Client: The target is a LuxR family transcriptional regulator from Bacillales: MAIKQLSNRERDVAVLVAKGKKDVEIARILFISRRRVGELIFNIKEKWEITSRVEIGIGVYYFGWLQFQDDQDAWTPPFYTTGHLQEVQI

The starting antibody Fv is: VH: QVQLVQSGAEVKKPGASVKVSCKASGYTITDHDTNWMRQAPGQGLEWMGWIIRVFGKSTYADKFQGRVTFTLDTSISTAYMELSRLRSDDTAVYYCARLPPGRPRRNSFDIWGQGTLVTVSS VL: DVVMTQSPLSLPVTLGQPASISCRSSQSLEDLFGKTYLHWYLQKPGQSPQLLIYEVSNRDSGVPDRFSGSGSGTDFTLKISRVEAEDVGVYYCMQYWNIFYTFGQGTKLEIK

A model of the two together, with the target as the first chain:
């Protein structure tokens, strides 16, 4: 089976999941209901034929929608979002 | 030296299938993602799809969905593209290309195969 | 799907003069972090395409500094400050969005 392209809204949700955001935080950031976030996450899993939230994060980084930077141009761990939102500089 | 070497030109009849090979040398094919493109005579480049190895699945451009299959034989560092139910408008040069290392940092193709002409005629 | 539209499709240029190629996308290519996966390729006569510019404005290794890229959102431009004979060929913009890649129609640059 071939996996399918996400909608733009689904892509936004996938990226926020990869940044470690919880559903209520995603809802707040995108100005949508928590129920709608759950629907979007379900659609992502169906389109990518995956079963877990962790696999969403893996896909986002694999597709290059977020990049890691461990030597200024390669890699940043996806789970280190703080209140300061350190912008890419490691 | 790093290169992608493709199989030779093919002539097919409408309704047949074609399988183009793309062999990586000078690097490990599983360290990169291989994509497929084609270019009809006198026309522009058209992306066909790729194998998304992290999920063990492929994605295809909509117009090729259901007619194209990508496979990878890691033991011989070779990617394959098979296009079925050929039509005359499938006549084109078919290319494989890789994404650079660093997964997929730039999402741009740095090394391309030399191309394989597939001609579909009655 | 994202559609990429190039202008002009044919570009005759006098040696030593500047050239400019436009590429427009059917939707914004800017992600949540301001990243834009818009690239430029040159296909010289009889050759496979080669990368010139990645992510709007970054020259690939070995690309002369007379090539520059700019743009944002939906509108992107490739400029050659002074055209040389080796620059002849077809220029393509290419975008990456989600998991799909899309090329523009190509711009054939010729020396007149």
């Amino acid at each position: 089976m071939a996996i399918k392209q996400l909608s733009n809204r689904e892509r936004d949700v996938a990226v926020l999941v990869a940044k470690g955001k919880k559903d209520v935080e995603i809802a707040r950031i995108l100005f949508i209901s928590r129920r709608r976030v759950g629907e979007l996450i379900f659609n992502i899993k169906e389109k990518w034929e995956i079963t877990s939230r962790v696999e969403i994060g893996i896909g986002v980084y694999y597709f290059g929608w977020l990049q890691f930077q461990d030597d200024q141009d390669a890699w940043t761990p996806p789970f280190y979002t703080t209140g300061h939102l350190q912008e890419v500089q490691i | 030296q790093v290169q992608l070497v493709q199989s030779g030109a093919e002539v097919k009849k409408p309704g047949a299938s074609v399988k183009v090979s793309c062999k990586a040398s000078g690097y490990t094919i599983t360290d990169h993602d291989t994509n497929w493109m084609r270019q009809a005579p006198g026309q522009g480049l058209e992306w066909m799809g790729w194998i998304i190895r992290v999920f063990g699945k492929s994605t295809y451009a909509d117009k090729f969905q259901g007619r194209v299959t990508f496979t990878l034989d890691t033991s011989i560092s070779t990617a394959y593209m098979e296009l079925s139910r050929l039509r005359s408008d499938d006549t084109a040069v078919y290319y494989c290309a890789r994404l650079p290392p660093g997964r997929p940092r730039r999402n741009s193709f740095d090394i391309w195969g030399q191309g394989t002409l597939v001609t579909v005629s009655s | 799907d994202v559609v990429m539209t190039q202008s002009p499709l044919s570009l005759p240029v006098t040696l030593g003069q500047p050239a400019s190629i436009s590429c427009r996308s059917s939707q914004s290519l800017e992600d949540l972090f301001g990243k834009t996966y818009l690239h430029w390729y040159l296909q010289k006569p009889g050759q496979s395409p080669q990368l010139l510019i990645y992510e709007v404005s970054n020259r690939d290794s070995g690309v002369p500094d007379r090539f520059s890229g700019s743009g944002s959102g939906t509108d992107f431009t490739l400029k050659i400050s002074r055209v040389e004979a080796e620059d002849v060929g077809v220029y393509y913009c290419m975008q990456y969005w989600n998991i799909f890649y899309t090329f523009g129609q190509g711009t054939k640059l010729e020396i007149k």

Consultant: Every structure and binding effect discussed here is inferred by computation, not measured.

Client: Will the target be bound less tightly after H:p.Pro101Arg and L:p.Trp97Tyr? Numbering runs sequentially along the heavy (H:) and light (L:) chains, and target residues take no prefix.

Consultant: No, the prediction is tighter binding, and this candidate becomes the current lead. H:Pro101 has no lasting contact, whereas the long arginine reaches Tyr62. L:Tyr97 gives up tryptophan's contacts with Asn8, but stays against Arg11 and hydrogen-bonds to it through its own backbone. Either replacement could account for the gain.

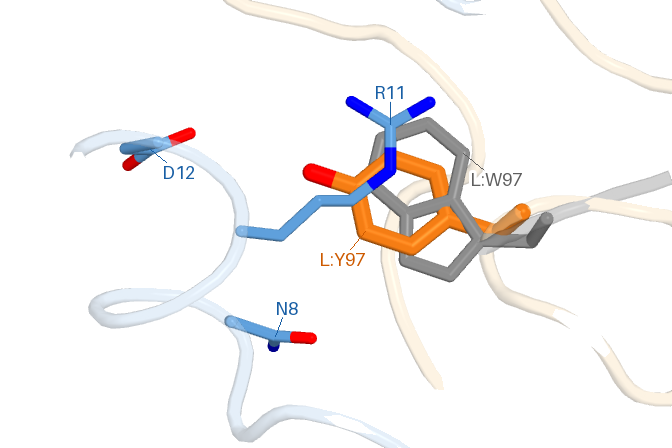
L:p.Trp97Tyr beside Asn8, Arg11 and Asp12, with the old side chain gray, the new one orange and target residues blue. These views use one predicted model apiece and draw its polar contacts as dashes; the text counts only contacts that most of the models share.

Client: If that lead carried H:p.Val54Leu and H:p.Asn107Phe, would binding get stronger?

Consultant: No, it is predicted to weaken greatly. Leucine keeps valine's contact with Tyr62 and adds Ile58. Phenylalanine lies against Phe63 and Gly64, but its ring cannot reproduce the hydrogen bond from H:Asn107 to the Phe63 backbone, which may be a poor exchange. Neither replacement is kept.

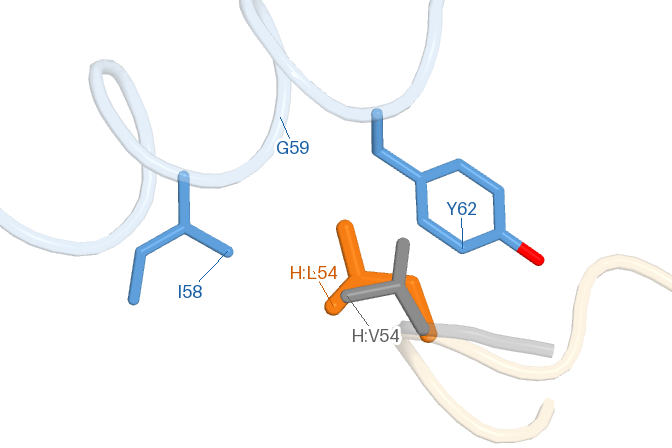
H:p.Val54Leu with Ile58, Gly59 and Tyr62.

Client: Do L:p.Phe33Glu and L:p.Phe100Ser confer improved recognition?

Consultant: No, modelled recognition is essentially unaffected, so the lead stands. Glutamate trades the ring's packing against Val15 and Lys19 for a salt bridge to Lys19, still touching Leu66. Serine keeps phenylalanine's contact with Gln5 and adds a hydrogen bond. The polar gains may just offset the lost hydrophobic contact.

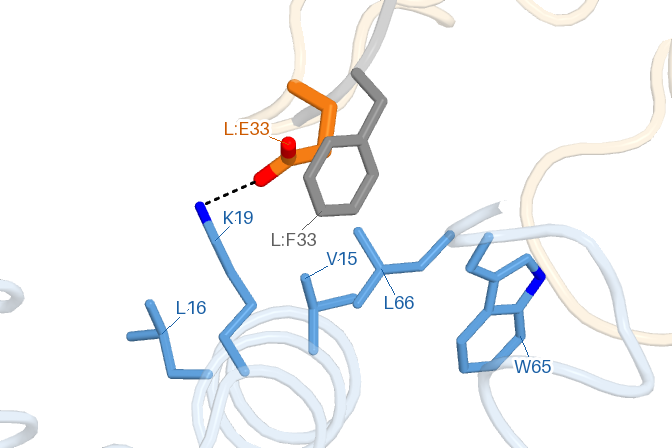
L:p.Phe33Glu with Val15, Lys19 and Leu66.

Client: Will the target be held less tightly after H:p.Pro104Asp and L:p.Tyr97Phe?

Consultant: No, about equally tightly by prediction, and the lead is unchanged. H:Pro104 only grazes Gln67, and aspartate finds no stable partner. L:Phe97 preserves both the packing and the backbone hydrogen bond with Arg11, suggesting that the tyrosine hydroxyl is dispensable.

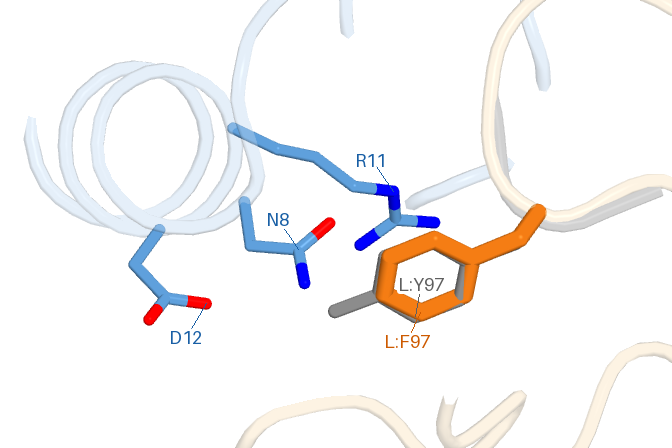
L:p.Tyr97Phe with Asn8, Arg11 and Asp12.

Client: With H:p.Arg53Pro and L:p.Asp31Tyr, would binding get stronger?

Consultant: No, it is expected to weaken instead, so both are dropped. Tyrosine settles against Arg11 and Trp65, which aspartate hardly reaches. Proline loses the bond between the H:Arg53 backbone and Tyr62, while nearby H:Phe55 leaves Ile3 and Trp48. Proline's rigidity may distort CDR-H2, though its effect is not isolated.

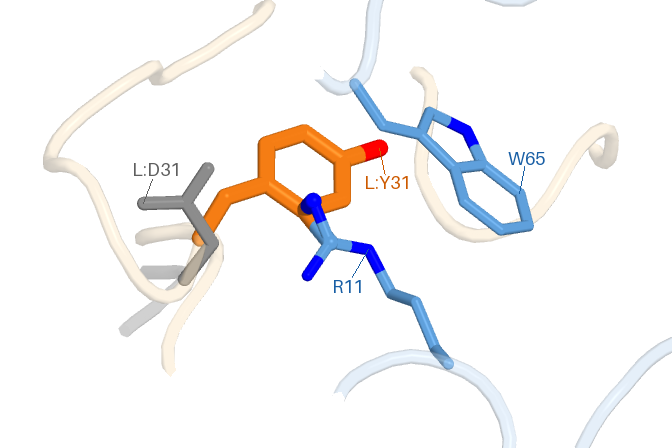
L:p.Asp31Tyr with Arg11 and Trp65.

Client: Does pairing H:p.Asn107Phe with L:p.Phe100His improve recognition?

Consultant: No, predicted recognition worsens, and the lead stays. Histidine rests on Gln5 as phenylalanine does. H:Phe107 again swaps the bond to the Phe63 backbone for packing against Phe63 and Gly64, and the binder shifts on the target. Two weaker candidates now share this ring, hinting that it is too bulky here.

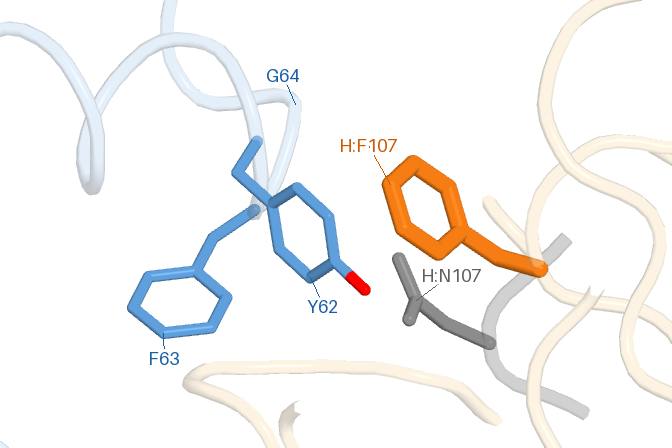
H:p.Asn107Phe with Tyr62, Phe63 and Gly64.

Client: Will binding be looser after H:p.Phe55Gly and L:p.Gln27Tyr?

Consultant: Yes, far looser in the model, so neither carries forward. H:Phe55 sits among Ile3, Trp48, Ile50, Gly59 and Phe63, and glycine has no side chain to cover that hydrophobic patch. Tyrosine also loses the hydrogen bond from L:Gln27 to Asn8. The vacated patch is plausibly the larger cost.

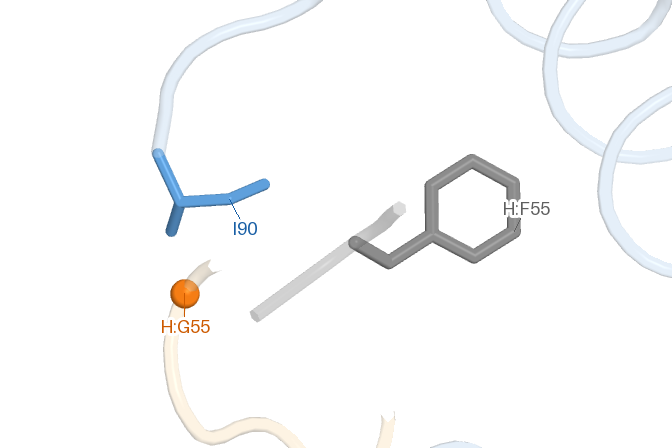
H:p.Phe55Gly with Ile90, the old binder superimposed on the new pose.

Client: If the binder carried H:p.Arg53Trp and H:p.Phe55Val, would it bind more strongly?

Consultant: No, computed binding weakens, and the lead holds. Tryptophan merely brushes Tyr62, without the backbone hydrogen bond of H:Arg53. Valine keeps none of the contacts of H:Phe55, so being hydrophobic seems insufficient there: the patch probably needs the reach of a ring.

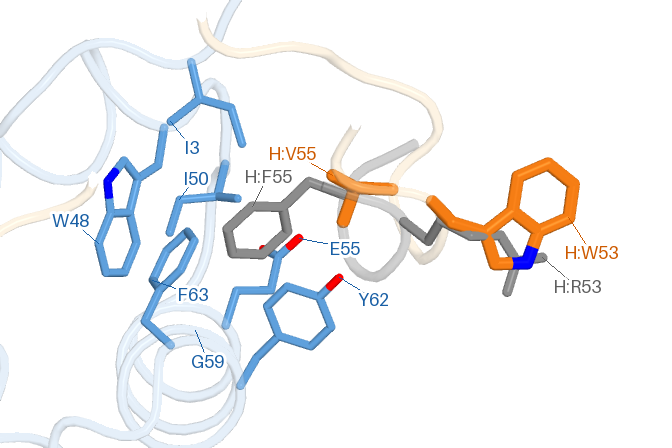
H:p.Phe55Val and H:p.Arg53Trp with Ile3, Trp48, Ile50, Tyr62 and Phe63.

Client: Is recognition improved by L:p.Lys35Glu and L:p.Tyr37Asn?

Consultant: No, it is predicted to worsen, and both are set aside. L:Lys35 donates a hydrogen bond to the Gly64 backbone, while glutamate, an acceptor, bonds to Gln67 instead. L:Tyr37 bonds to Arg11 and the Trp65 backbone and leans on Trp65. Asparagine does none of this, probably because it is too short.

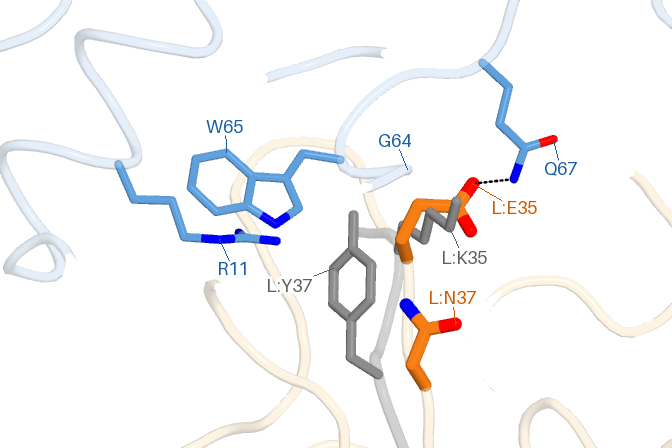
L:p.Lys35Glu and L:p.Tyr37Asn with Arg11, Gly64, Trp65 and Gln67.

Client: Will the target be bound less tightly after L:p.Gln27Asn and L:p.Tyr96Leu?

Consultant: No, predicted affinity is about equal, leaving the lead in place. The shorter asparagine loses the hydrogen bond to Asn8, and leucine lacks tyrosine's bond to the Phe63 backbone. New bonds from the backbones of L:Ser28 to Asn8 and L:Phe100 to Gln5 may compensate.

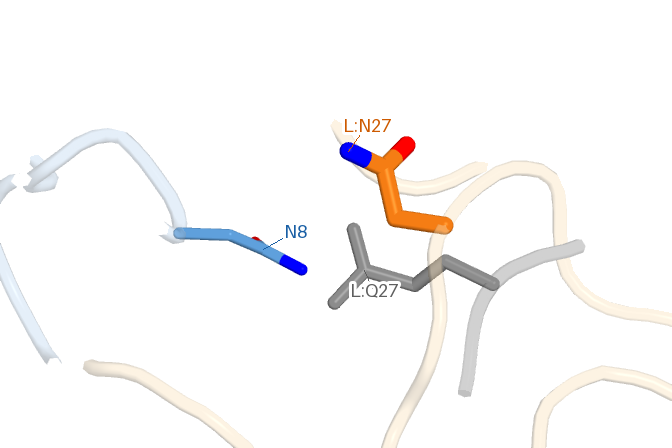
L:p.Gln27Asn with Asn8.

Client: Would L:p.Asn98Tyr and L:p.Phe100Thr make binding stronger?

Consultant: No, modelled binding weakens sharply, so the lead remains. Tyrosine spreads over Gln5, Asn8, Arg11 and Trp65 and forms new hydrogen bonds, but loses the one from L:Asn98 to the Leu6 backbone. Threonine exchanges packing against Gln5 for a hydrogen bond. Asparagine's fit to the backbone may matter more than broad contact.

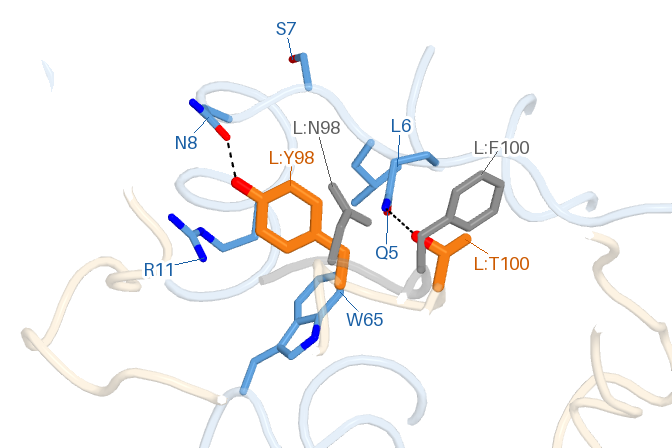
L:p.Asn98Tyr and L:p.Phe100Thr with Gln5, Leu6, Asn8, Arg11 and Trp65.

Client: Do H:p.Val54Leu and H:p.Pro104Ile confer improved recognition?

Consultant: Yes, predicted recognition improves, making this candidate the current lead. Leucine, a carbon larger than valine, again touches Ile58 as well as Tyr62. Isoleucine loses proline's faint touch on Gln67 and makes no firm contact. The added hydrophobic packing is a plausible cause, and leucine's earlier setback now looks attributable to its partner, H:Phe107.

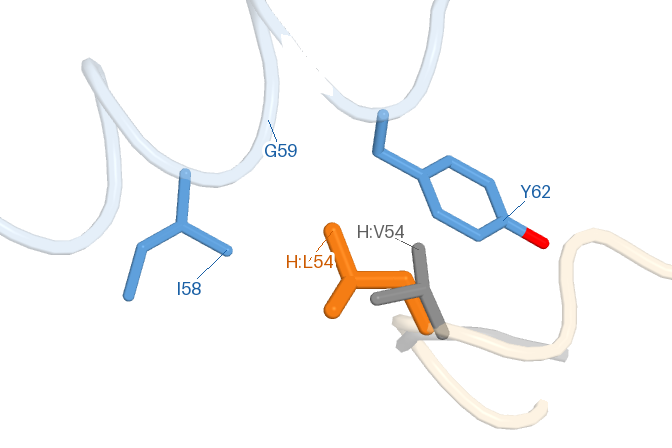
H:p.Val54Leu with Ile58, Gly59 and Tyr62.

Client: Will this lead bind less tightly after H:p.Leu54Asp and H:p.Arg103Lys?

Consultant: Yes, much less tightly by prediction, so neither is adopted. Aspartate keeps Tyr62 but loses Ile58, placing a charge by a nonpolar surface. H:Arg103 has a salt bridge to Asp70, whereas lysine, despite the same charge, only skims Gln67. Both losses could contribute.

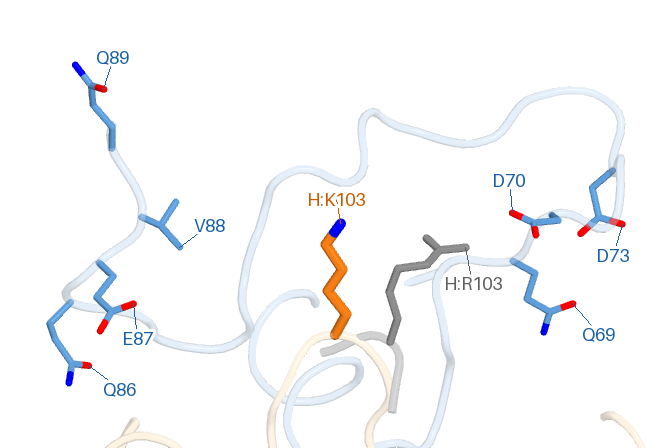
H:p.Arg103Lys with Gln69, Asp70 and Asp73.

Client: If it carried L:p.Lys35Arg and L:p.Tyr97Gln, would binding strengthen?

Consultant: No, it is expected to weaken greatly, and the lead is retained. Arginine contacts Gln67 and pairs with Asp70, abandoning lysine's bond to the Gly64 backbone. Glutamine still lies against Arg11 but lacks the backbone hydrogen bond of L:Tyr97. The new salt bridge apparently cannot repay those losses.

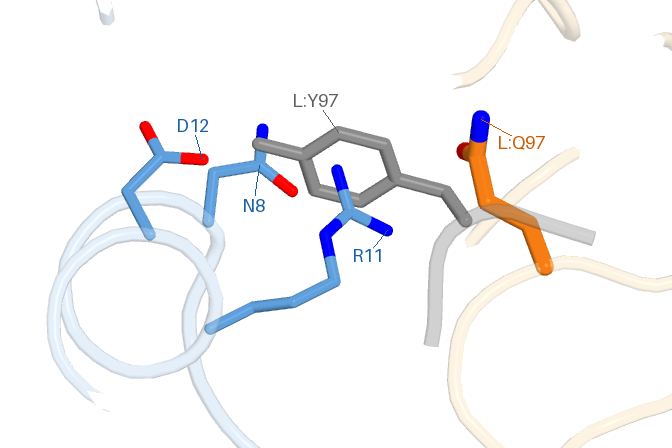
L:p.Tyr97Gln with Asn8, Arg11 and Asp12.

Client: Is the target better recognized with H:p.Arg106Thr and L:p.Ile99Phe?

Consultant: No, computed recognition worsens, so both are discarded. Neither H:Arg106 nor threonine engages the target consistently here. Phenylalanine keeps isoleucine's contacts with Ile3, Gln5 and Phe63, and adds Lys4, Trp48 and Trp65. The contacts do not explain the decline.

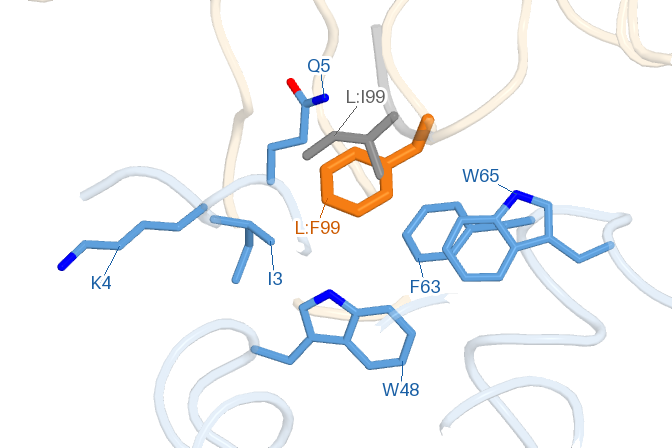
L:p.Ile99Phe with Ile3, Lys4, Gln5, Trp48, Phe63 and Trp65.

Client: Will H:p.Trp50Met and L:p.Tyr37Lys loosen binding?

Consultant: Yes, the model binds less tightly, and the lead stands. The broad H:Trp50 ring spans Tyr62 and Phe63, while methionine touches only Tyr62. Lysine bonds to the backbone of Gly64, where tyrosine bonds to that of Trp65. Flexible chains may support this surface less well than rings.

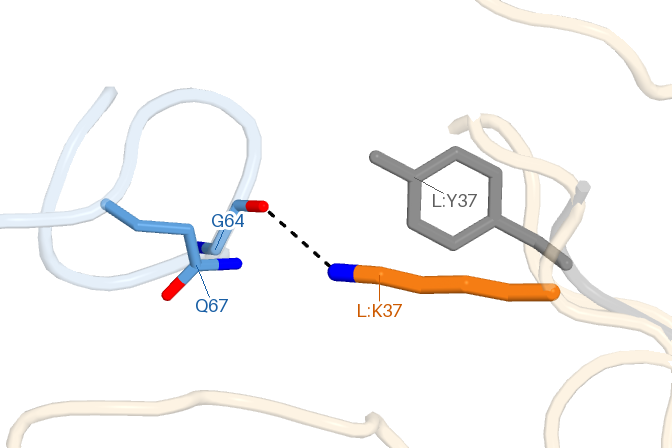
L:p.Tyr37Lys with Gly64 and Gln67, the old binder superimposed on the new pose.

Client: If the binder carried H:p.Arg53Asn and L:p.Phe100His, would binding get stronger?

Consultant: Yes, it is predicted to strengthen, and this becomes the current lead. Asparagine only grazes Tyr62, so the backbone hydrogen bond of H:Arg53 seems dispensable. Histidine keeps a ring against Gln5 and now hydrogen-bonds to it, which phenylalanine's ring cannot do. That bond is absent from the candidate pairing histidine with H:Phe107 and may help here, although neither replacement is isolated.

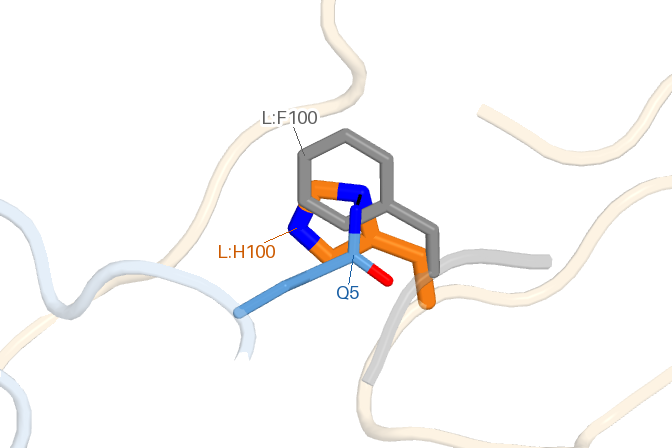
L:p.Phe100His with Gln5.

Client: Which candidate is best overall?

Consultant: The current lead, with a confidently modelled interface and far better predicted binding than the start. It carries H:p.Arg53Asn, H:p.Val54Leu, H:p.Pro101Arg, H:p.Pro104Ile, L:p.Trp97Tyr and L:p.Phe100His.

Its sequence is: VH: QVQLVQSGAEVKKPGASVKVSCKASGYTITDHDTNWMRQAPGQGLEWMGWIINLFGKSTYADKFQGRVTFTLDTSISTAYMELSRLRSDDTAVYYCARLPRGRIRRNSFDIWGQGTLVTVSS VL: DVVMTQSPLSLPVTLGQPASISCRSSQSLEDLFGKTYLHWYLQKPGQSPQLLIYEVSNRDSGVPDRFSGSGSGTDFTLKISRVEAEDVGVYYCMQYYNIHYTFGQGTKLEIK

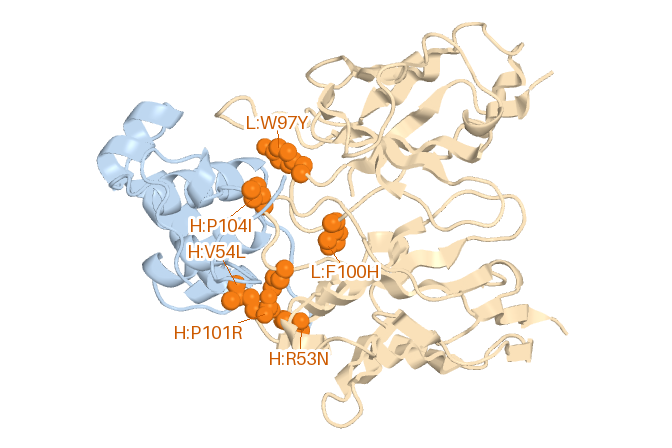
The whole final complex, target pale blue and binder pale orange, with side chains that differ from the start as orange spheres.

Client: What does this target want from a binder?

Consultant: The predictions favor substantial hydrophobic side chains in CDR-H2: H:Trp50 across Tyr62 and Phe63, H:Leu54 reaching Ile58, and H:Phe55 among Ile3, Trp48, Ile50 and Phe63. From CDR-H3, the long H:Arg101 adds packing against Tyr62.

In the light chain, they favor hydrogen bonds to the target's backbone, from L:Lys35 to Gly64, L:Tyr37 to Trp65 and L:Asn98 to Leu6. They also favor a single aromatic ring such as L:Tyr97 against Arg11, and the polar ring of L:His100 against Gln5.

Because replacements come in pairs, the cautions are inferences: avoid shrinking H:Phe55, making H:Leu54 acidic, putting proline at H:53, or forcing rings into H:107, L:98 and L:99. Extra contact alone does not ensure better predicted binding, particularly when it displaces a hydrogen bond to the target's backbone.